# Nanobody mutations at an edge of IrtA

A tryptophan on a β-strand marks one side of this site on IrtA, an iron import ATP-binding/permease protein from Actinomycetes. Beside it runs a loop rich in leucine, arginine and aspartate. The binder is a 125-residue nanobody.

Target sequence: MVESTKTKSRGWQGAVLKLLGADDYELTVTSNEKVTDEYIRLGFTGGGLLTDRPVHPTMWVRIWFENKHGKLHQRAYTLVDPDPSDDSFYLEFAIHDGAATRWALSAEPGDTISSTFMGSKFAIPEPAPKGWLIAGDAAALPALNSLLDAISASTDPSVPATVWFEYAHESDKALPLRLRDQDTINWVKRDRDGDALIEAVQGAAFDATGHFGWVALDMKATRAVSGSFKNDYKLGKTGVKAQAYWRANAPES

Starting nanobody: QVQLVETGGGLVQAGGSLRLSCAASGRLLGNYIIAWFRQAPGTEREFVALIRNNGYELYADSVKGRFVISRDNDKNMAYLQMNSLKSEDTAIYYCGAESRRSYRALTSPEAYAYWGQGTQVTVSS

In silico complex, binder last:
């Protein structure tokens, strides 16, 4: 009978998460604010998420969005300014054509959305690296800021970061990227499906032994930049944390 | 608690130049993103230029190539060099300071917690 469809199917992705011991949380929207024409910030209460889970650098959660075919698909979002004292945080959305953007643009205070948390083990390396090599884009801005804040709070906050930011819109350059005084920024306009960013990173290679690499881009660029950090910059396999945040030319989710 | 005071405004003919200064007291500017905004009568404050704490500069399209923002942390000063001035540049110019914790776009005046009282720039033809 038809009423069984009130709980949308999550398909094989949901089944895998349950096998891995993930927990579900219902998030409630508390605010919706435009940062730029291409970037928005939503406030949430976590439905118990931050009561159950300790905050850590780049902490993130999977959000289940309904696509245009009525199926649930997940996207990962980094928590912005998480506050365990009232179970509150923000999520930030780079605007693009897709289910996440459609939901985020129309979300109002009181609206709810399902989320799943698996847990993450990322921590700032100890002892402190000699420097950071960081590559990201607007989709990863929350994670970049969380990382930069964690470096500032670490045992050696003076360690510089070299940041490559791939931007799609000129307004992205005005986003509140929390660069420190000692950090450098390389703004690279997205071109040739991400090749411009990859080439900029590869062309700047030097022996960065003792540095730590952090990569959060689309699938292609994450693989290529991570490989360059490991091999061309001499960080090795254990010297890089890489996570693809999205995939170009993927079917609309 | 940053106190900002703008100076260097005045009357100038089109095509001329002015240099605005933003003097800070109470705290060192080195930890802040510094921006210049301007406001003509009957309008909202408009972004002109910013300089991030790490030295990266961003300009509004209307002033790109004509204005240069800079900072001198030893003197606790920021500057706006305005060249090739046009009548459209006539406004009160404000210096603002932000501490890198705002979630607002840096081209929005709401990103800035501290402001000077402004200095008038008038461009005559």
């Amino acid at each position: 009978m038809v009423e069984s469809t009130k709980t949308k199917s999550r398909g094989w992705q949901g089944a895998v998460l349950k096998l891995l011991g993930a927990d579900d949380y219902e998030l409630t929207v508390t605010s919706n604010e435009k940062v730029t024409d291409e970037y928005i910030r939503l406030g949430f209460t976590g439905g118990g998420l931050l009561t159950d889970r300790p905050v850590h650098p780049t902490m993130w959660v999977r959000i289940w969005f309904e696509n245009k075919h009525g199926k649930l698909h997940q996207r990962a979002y980094t928590l912005v300014d998480p506050d365990p004292s009232d179970d509150s945080f923000y999520l930030e959305f780079a605007i693009h054509d897709g289910a996440a953007t459609r939901w985020a643009l129309s979300a109002e205070p009181g609206d709810t959305i399902s989320s799943t948390f698996m847990g993450s083990k990322f921590a700032i390396p100890e002892p402190a690296p000699k420097g950071w090599l960081i590559a990201g884009d607007a989709a990863a801005l929350p994670a970049l800021n969380s990382l930069l804040d964690a470096i500032s709070a670490s045992t050696d906050p003076s360690v510089p970061a070299t940041v490559w930011f791939e931007y799609a819109h000129e307004s992205d350059k005005a986003l509140p990227l929390r660069l420190r005084d000692q950090d450098t920024i390389n703004w690279v306009k997205r071109d040739r499906d991400g090749d411009a960013l990859i080439e900029a990173v590869q062309g700047a290679a030097f022996d960065a032994t003792g540095h730590f690499g952090w990569v959060a881009l689309d699938m292609k660029a994450t693989r290529a930049v991570s490989g360059s950090f490991k091999n061309d910059y001499k960080l090795g396999k254990t010297g890089v944390k890489a996570q693809a945040y999205w995939r170009a030319n993927a079917p609309e989710s | 608690q940053v106190q900002l005071v703008e100076t260097g405004g005045g009357l100038v003919q089109a095509g001329g130049s002015l240099r605005l200064s933003c003097a800070a007291s109470g705290r060192l500017l080195g930890n802040y993103i510094i921006a210049w905004f301007r406001q003509a009568p009957g309008t909202e404050r408009e972004f002109v230029a910013l300089i991030r704490n790490n030295g990266y500069e961003l300009y509004a399209d209307s002033v790109k190539g004509r204005f240069v923002i800079s900072r001198d942390n030893d003197k606790n000063m920021a500057y706006l060099q305005m060249n090739s001035l046009k009548s459209e540049d006539t406004a009160i110019y404000y210096c603002g300071a932000e501490s890198r914790r705002s979630y607002r776009a840096l081209t929005s005046p709401e990103a800035y917690a501290y402001w000077g009282q402004g200095t008038q720039v008038t461009v005559s033809s």

All structures, and all verdicts on whether a mutation strengthens, weakens or maintains binding, come from computation rather than measurement. Numbering is sequential along each chain, not by an antibody scheme. Every mutation is in the nanobody, and each trial is compared with the current lead, initially the starting design.

## CDR3 and the target's early strands

Trial 1 is Y103V+R104K. Y103 hydrogen-bonds to target E33 and packs against E33 and R41, while R104 only grazes target E33, V35 and P176. The variant scores below the current lead. K104 forms a salt bridge with E33, but V103 keeps only the R41 contact. The new charge pair may not compensate for the lost aromatic ring, although the two effects cannot be separated.

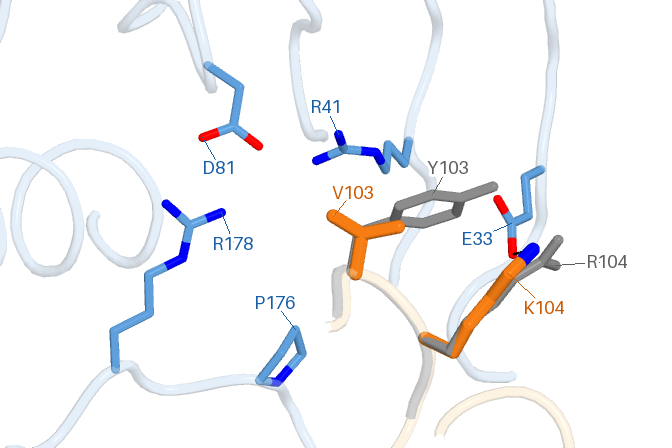
Y103V+R104K near target E33 and R41, with old side chains in gray, new ones in orange and target residues in blue. The close-ups each come from a single predicted structure, whose polar contacts are dashed; the text follows the consensus of the predictions, so the two can differ.

Trial 2, A105M+T107L, replaces small residues that rest on target V35 and A174, respectively. The pair is predicted to diminish binding sharply. No reliable pose emerges, possibly because one or both larger side chains cannot fit where the loop lies close to the target.

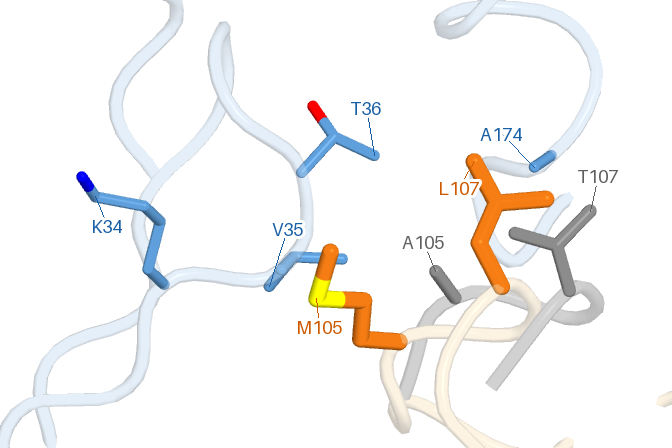
A105M+T107L beside target V35, T36 and A174.

Trial 3 makes Y103L alone, again removing the tyrosine that contacts target E33 and R41. It ranks lower. L103 packs against target R41 and Y90 and hydrogen-bonds to R41 through its backbone. Nanobody R100 and R101 gain salt bridges with target D149 and D81, but R104 comes near the like-charged R41. As with valine, an aliphatic side chain appears to be an incomplete substitute for tyrosine.

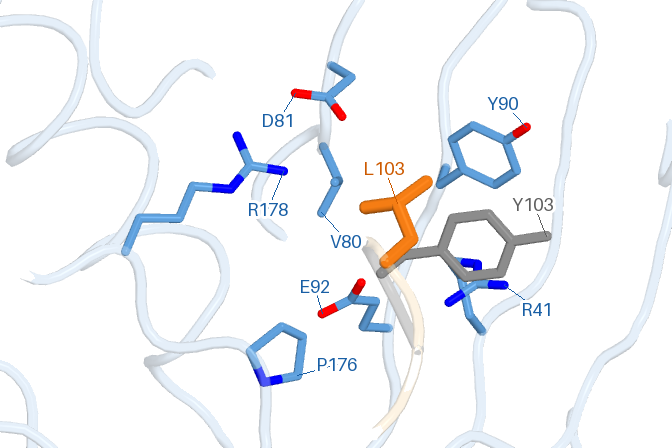
Y103L among target R41, Y90 and E92.

## The W187 face and the neighboring loop

In trial 4, Y56L+L106K, the original Y56 lies against target I185 and W187, and L106 meets target A174 through packing and a backbone hydrogen bond. The variant is predicted to bind much worse. K106 keeps both interactions, but L56 trades I185 for K173 and the pose shifts. Nanobody R52 loses its hydrogen bond to target L177, and N53 loses those to L179 and D181. A smaller side chain at 56 or a charge at 106 could be responsible.

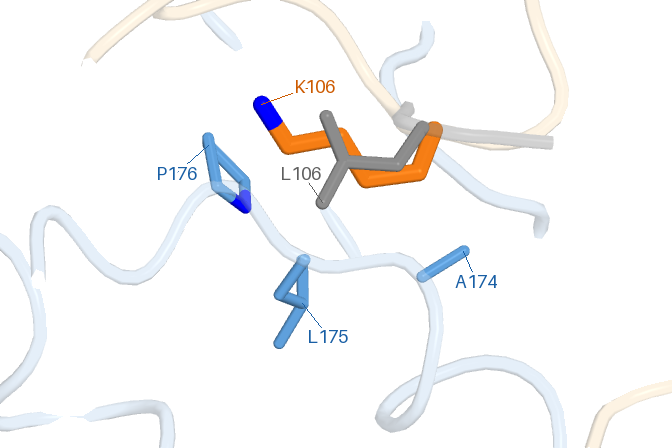
L106K next to target A174, L175 and P176.

Trial 5 tests N54Y. The asparagine packs against target D181 and hydrogen-bonds to the backbone of D183. The mutation is predicted to be strongly deleterious, and the complex cannot be modelled with confidence. A bulky ring probably cannot take the place of a compact amide that bonds to the main chain.

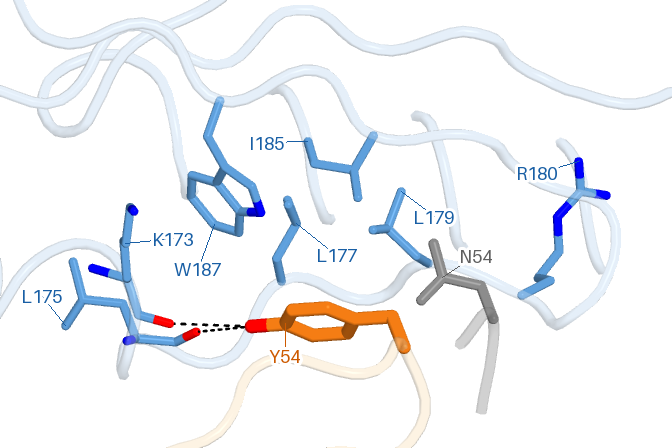
N54Y with target L179, R180, I185 and W187.

Trial 6 combines Y56F+L58F, at residues that cover target I185 and W187 (Y56) and K173 and A174 (L58). It scores below the current lead. Both phenylalanines retain these partners, with F56 adding target K173 and F58 adding E170. Elsewhere, nanobody R100 pairs with target D181, while N54 loses its packing on D181 and Y103 its hydrogen bond to E33. The extra local contact may come at the cost of fit elsewhere.

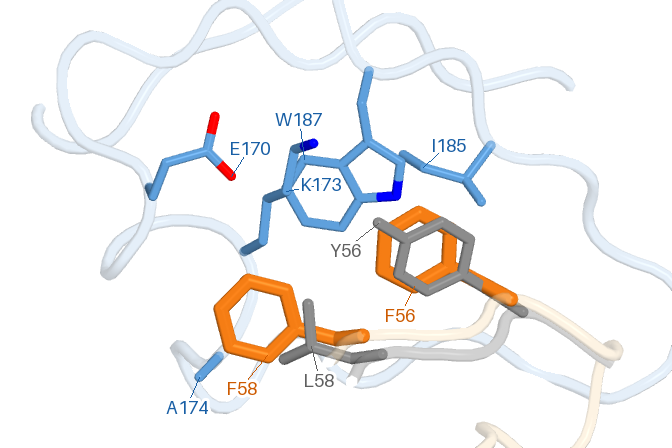
Y56F+L58F against target E170, K173, A174, I185 and W187.

## The loop around R178 and D181

Trial 7, R101I, changes an arginine that makes only glancing contact with target R178. The variant ranks far lower and has no dependable pose. So faint a contact does not explain the loss. The arginine may matter for the shape of CDR3, or for its reach toward acidic residues such as target D81, seen in trial 3.

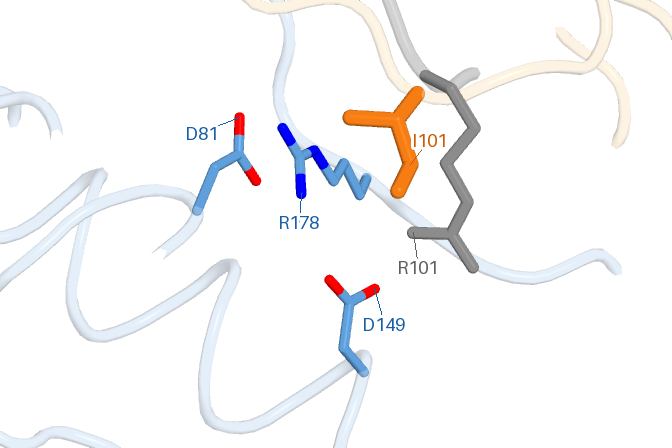
R101I laid onto the earlier design's pose, near target D81, D149 and R178.

Trial 8 is N53L, which removes hydrogen bonds to the target's L179 backbone and to D181. It is predicted to boost binding and becomes the current lead. L53 packs against D181. Nanobody R100 gains a salt bridge with target D149 and hydrogen bonds to S152 and the R178 backbone, while Y103 leaves E33. The benefit may come from leucine's packing or from the resettling of CDR3. Either way, the asparagine's hydrogen bonds appear dispensable.

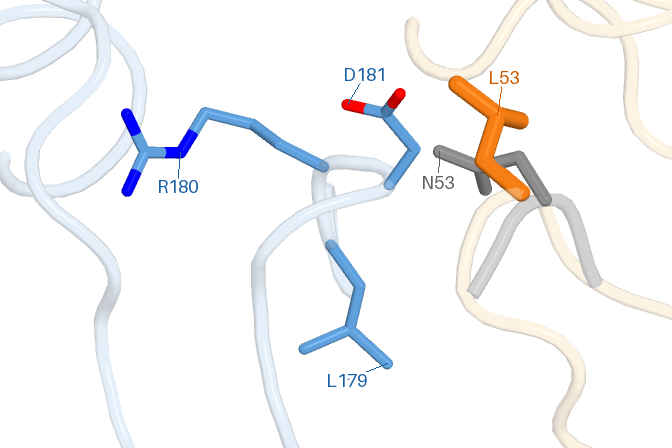
N53L beside target L179, R180 and D181.

Trial 9 adds N54G+Y103L. In the current lead, N54 packs against target L179 and D181 and bonds to the D183 backbone, and Y103 rests on target R41. The combination scores far below the lead. G54 hardly reaches the loop, and L53 moves from target D181 to R180. L103 stays on R41 and adds a backbone hydrogen bond, but nanobody R104 again approaches that positive charge. Y103L was unfavorable in the starting design, and losing the N54 amide plausibly adds to the cost.

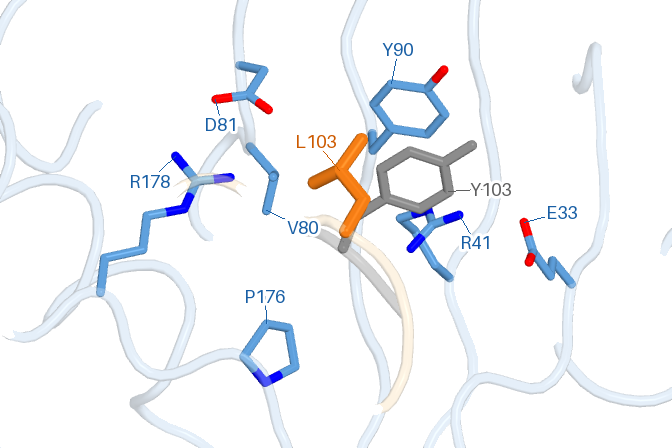
Y103L with target E33, R41 and Y90.

Trial 10, R52H+R101A, replaces two arginines. R52 hydrogen-bonds to the backbone of target K173, L175 and L177. R101 now forms salt bridges with target D81 and D149, despite lying near R178. Predicted binding is much worse, with no trustworthy pose. Both replacements give up reach and positive charge, so either could account for the result.

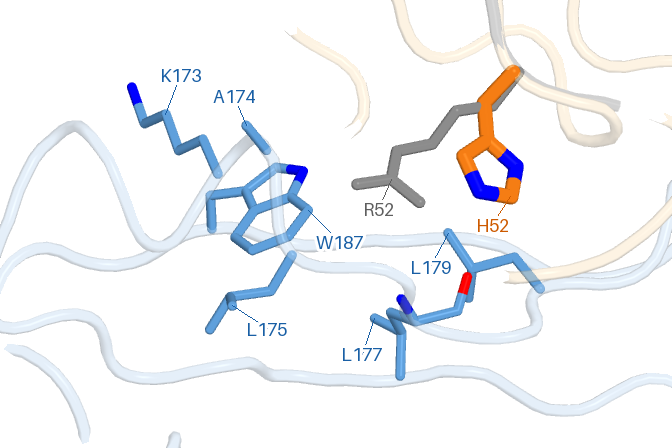
R52H laid onto the earlier design's pose, facing target K173, L175 and L177.

Trial 11 makes L53Q+N54F, where L53 contacts target D181 and N54 contacts L179, D181 and the D183 backbone. This variant ranks far lower and cannot be placed confidently. The result resembles that of N54Y, suggesting that position 54 does not accommodate an aromatic ring, though the glutamine's share is unknown.

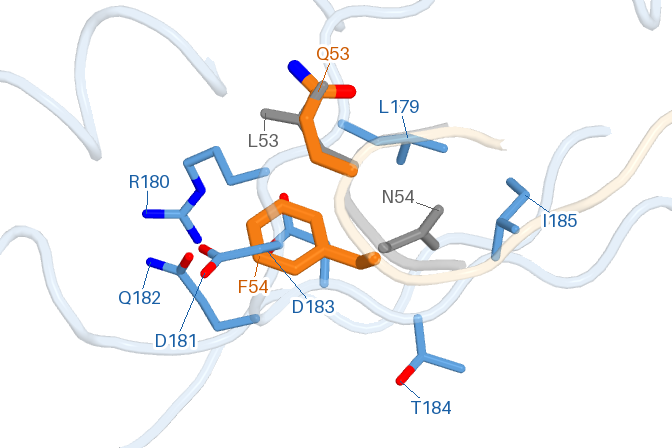
L53Q+N54F laid onto the earlier design's pose, along target L179 to I185.

Trial 12 is R100N+S102A. R100 forms a salt bridge with target D149, hydrogen-bonds to S152 and the R178 backbone, and packs against R180. S102 just brushes target P176. The pair is predicted to be beneficial and is carried forward with N53L as the current lead. N100 hydrogen-bonds to the backbone of R178 and L179 and packs against R178, while nanobody L53 gains contact with R180. A102 remains peripheral. A short, neutral amide may suit this arginine-bearing loop better than another arginine, but neither mutation is tested alone.

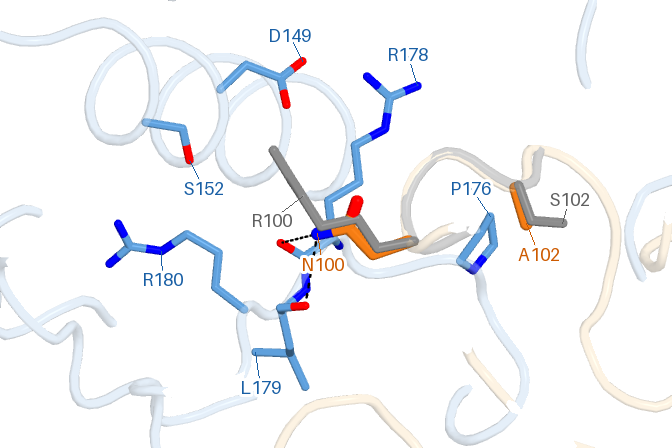
R100N+S102A near target D149, P176, R178, L179 and R180.

Trial 13, N100E, exchanges the amide that bonds to the backbone of target R178 and L179 for a carboxylate. It is predicted to diminish binding greatly, and no convincing pose is found. The nearby target arginines might seem to invite an acid, but glutamate is longer and cannot donate hydrogen bonds to backbone carbonyls, which may matter more.

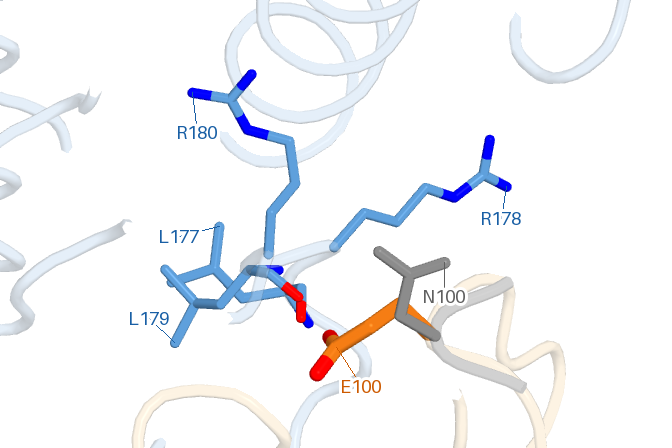
N100E laid onto the earlier design's pose, beside target L177 to R180.

## The flanks and center of the site

Trial 14 pairs L53F+R104P. L53 packs against target R180 and D181, and R104 now has packing and a salt bridge with target E33. The variant scores far below the current lead, without a reliable pose. Proline removes the charge and restricts the CDR3 backbone, while phenylalanine may crowd the target loop. Their contributions are unresolved.

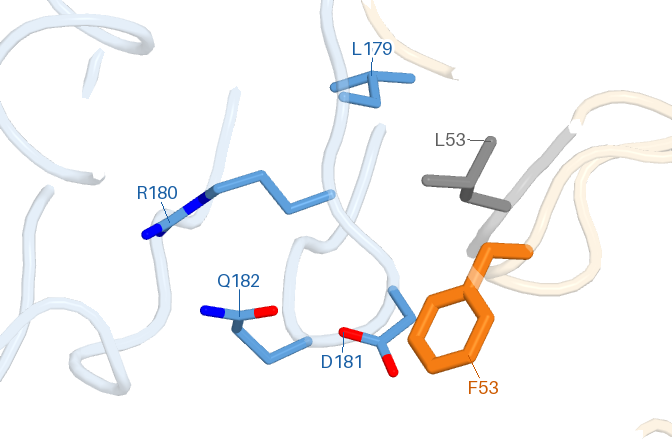
L53F laid onto the earlier design's pose, near target R180 and D181.

Trial 15, R52E, reverses the charge of the residue that hydrogen-bonds to the backbone of target K173, L175 and L177. It is predicted to be highly deleterious, and its placement is uncertain. Arginine's guanidinium group can donate to several carbonyl oxygens at once, whereas a carboxylate would probably repel them.

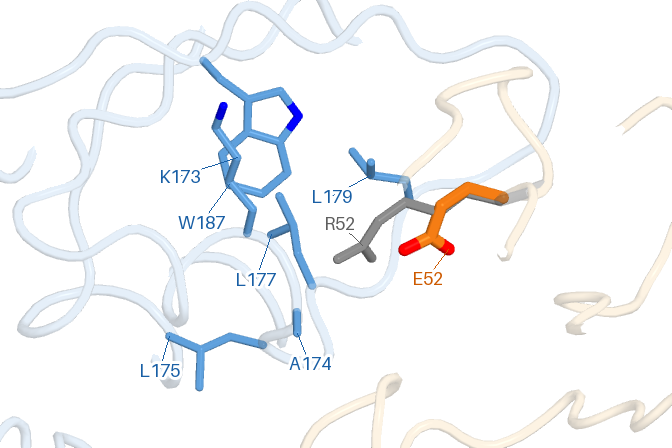
R52E laid onto the earlier design's pose, opposite target K173, L175 and L177.

Trial 16 makes R52H alone, removing the same backbone hydrogen bonds. The variant ranks far lower. The pose shifts, and H52 holds no stable contact with the target. Histidine can donate hydrogen bonds, but it likely lacks the length and charge needed here. Together with R52E, this points to R52 as an anchor.

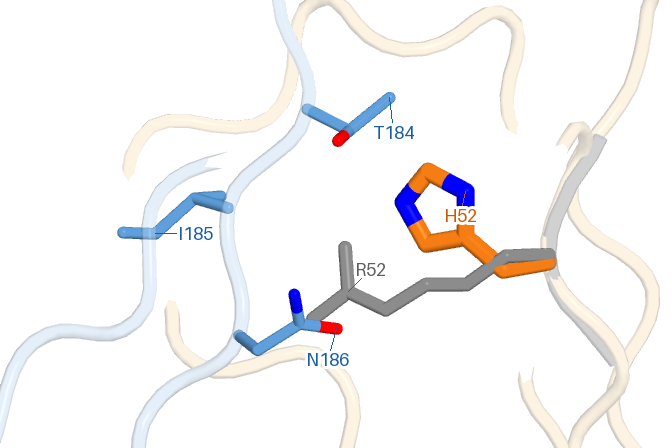
R52H near target T184, I185 and N186, with the old binder laid onto the new pose.

## The final interface

The best design overall is that of trial 12, carrying N53L+R100N+S102A. It ranks far higher than the starting design, and its interface is predicted with confidence.

Final nanobody: QVQLVETGGGLVQAGGSLRLSCAASGRLLGNYIIAWFRQAPGTEREFVALIRLNGYELYADSVKGRFVISRDNDKNMAYLQMNSLKSEDTAIYYCGAESNRAYRALTSPEAYAYWGQGTQVTVSS

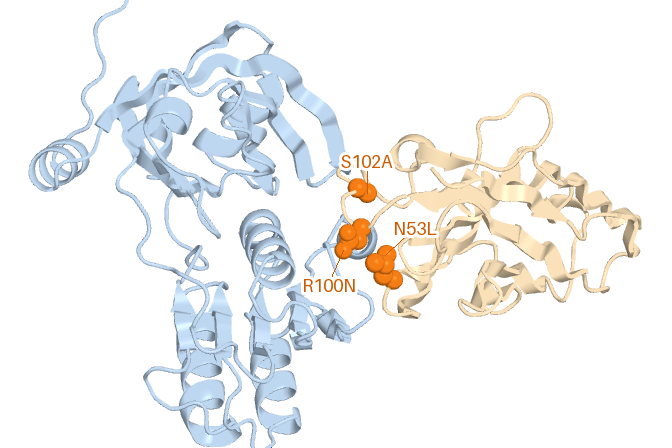
The whole final complex, with the target in pale blue, the nanobody in pale orange and side chains that differ from the start as orange spheres.

The predictions favor a binder that engages the target's exposed backbone from K173 to D183. In the nanobody, this means arginine at 52, asparagine at 54 and 100, and the backbone hydrogen bond from L106 to target A174. Leucine is preferred to asparagine at 53, against target R180 and D181. Arginine at 101 complements target D81 and D149, and tyrosine at 103 suits target R41 better than leucine does.

Evidence from paired mutations, which is less certain, supports keeping Y56 on target I185 and W187, L58 on K173 and A174, a positive residue at 104 near E33, and small side chains at 105 and 107. The predictions argue against shortening the arginines at 52 or 101, placing aromatic rings at 54, and putting acids at 52 or 100, where the target appears to call for hydrogen-bond donors.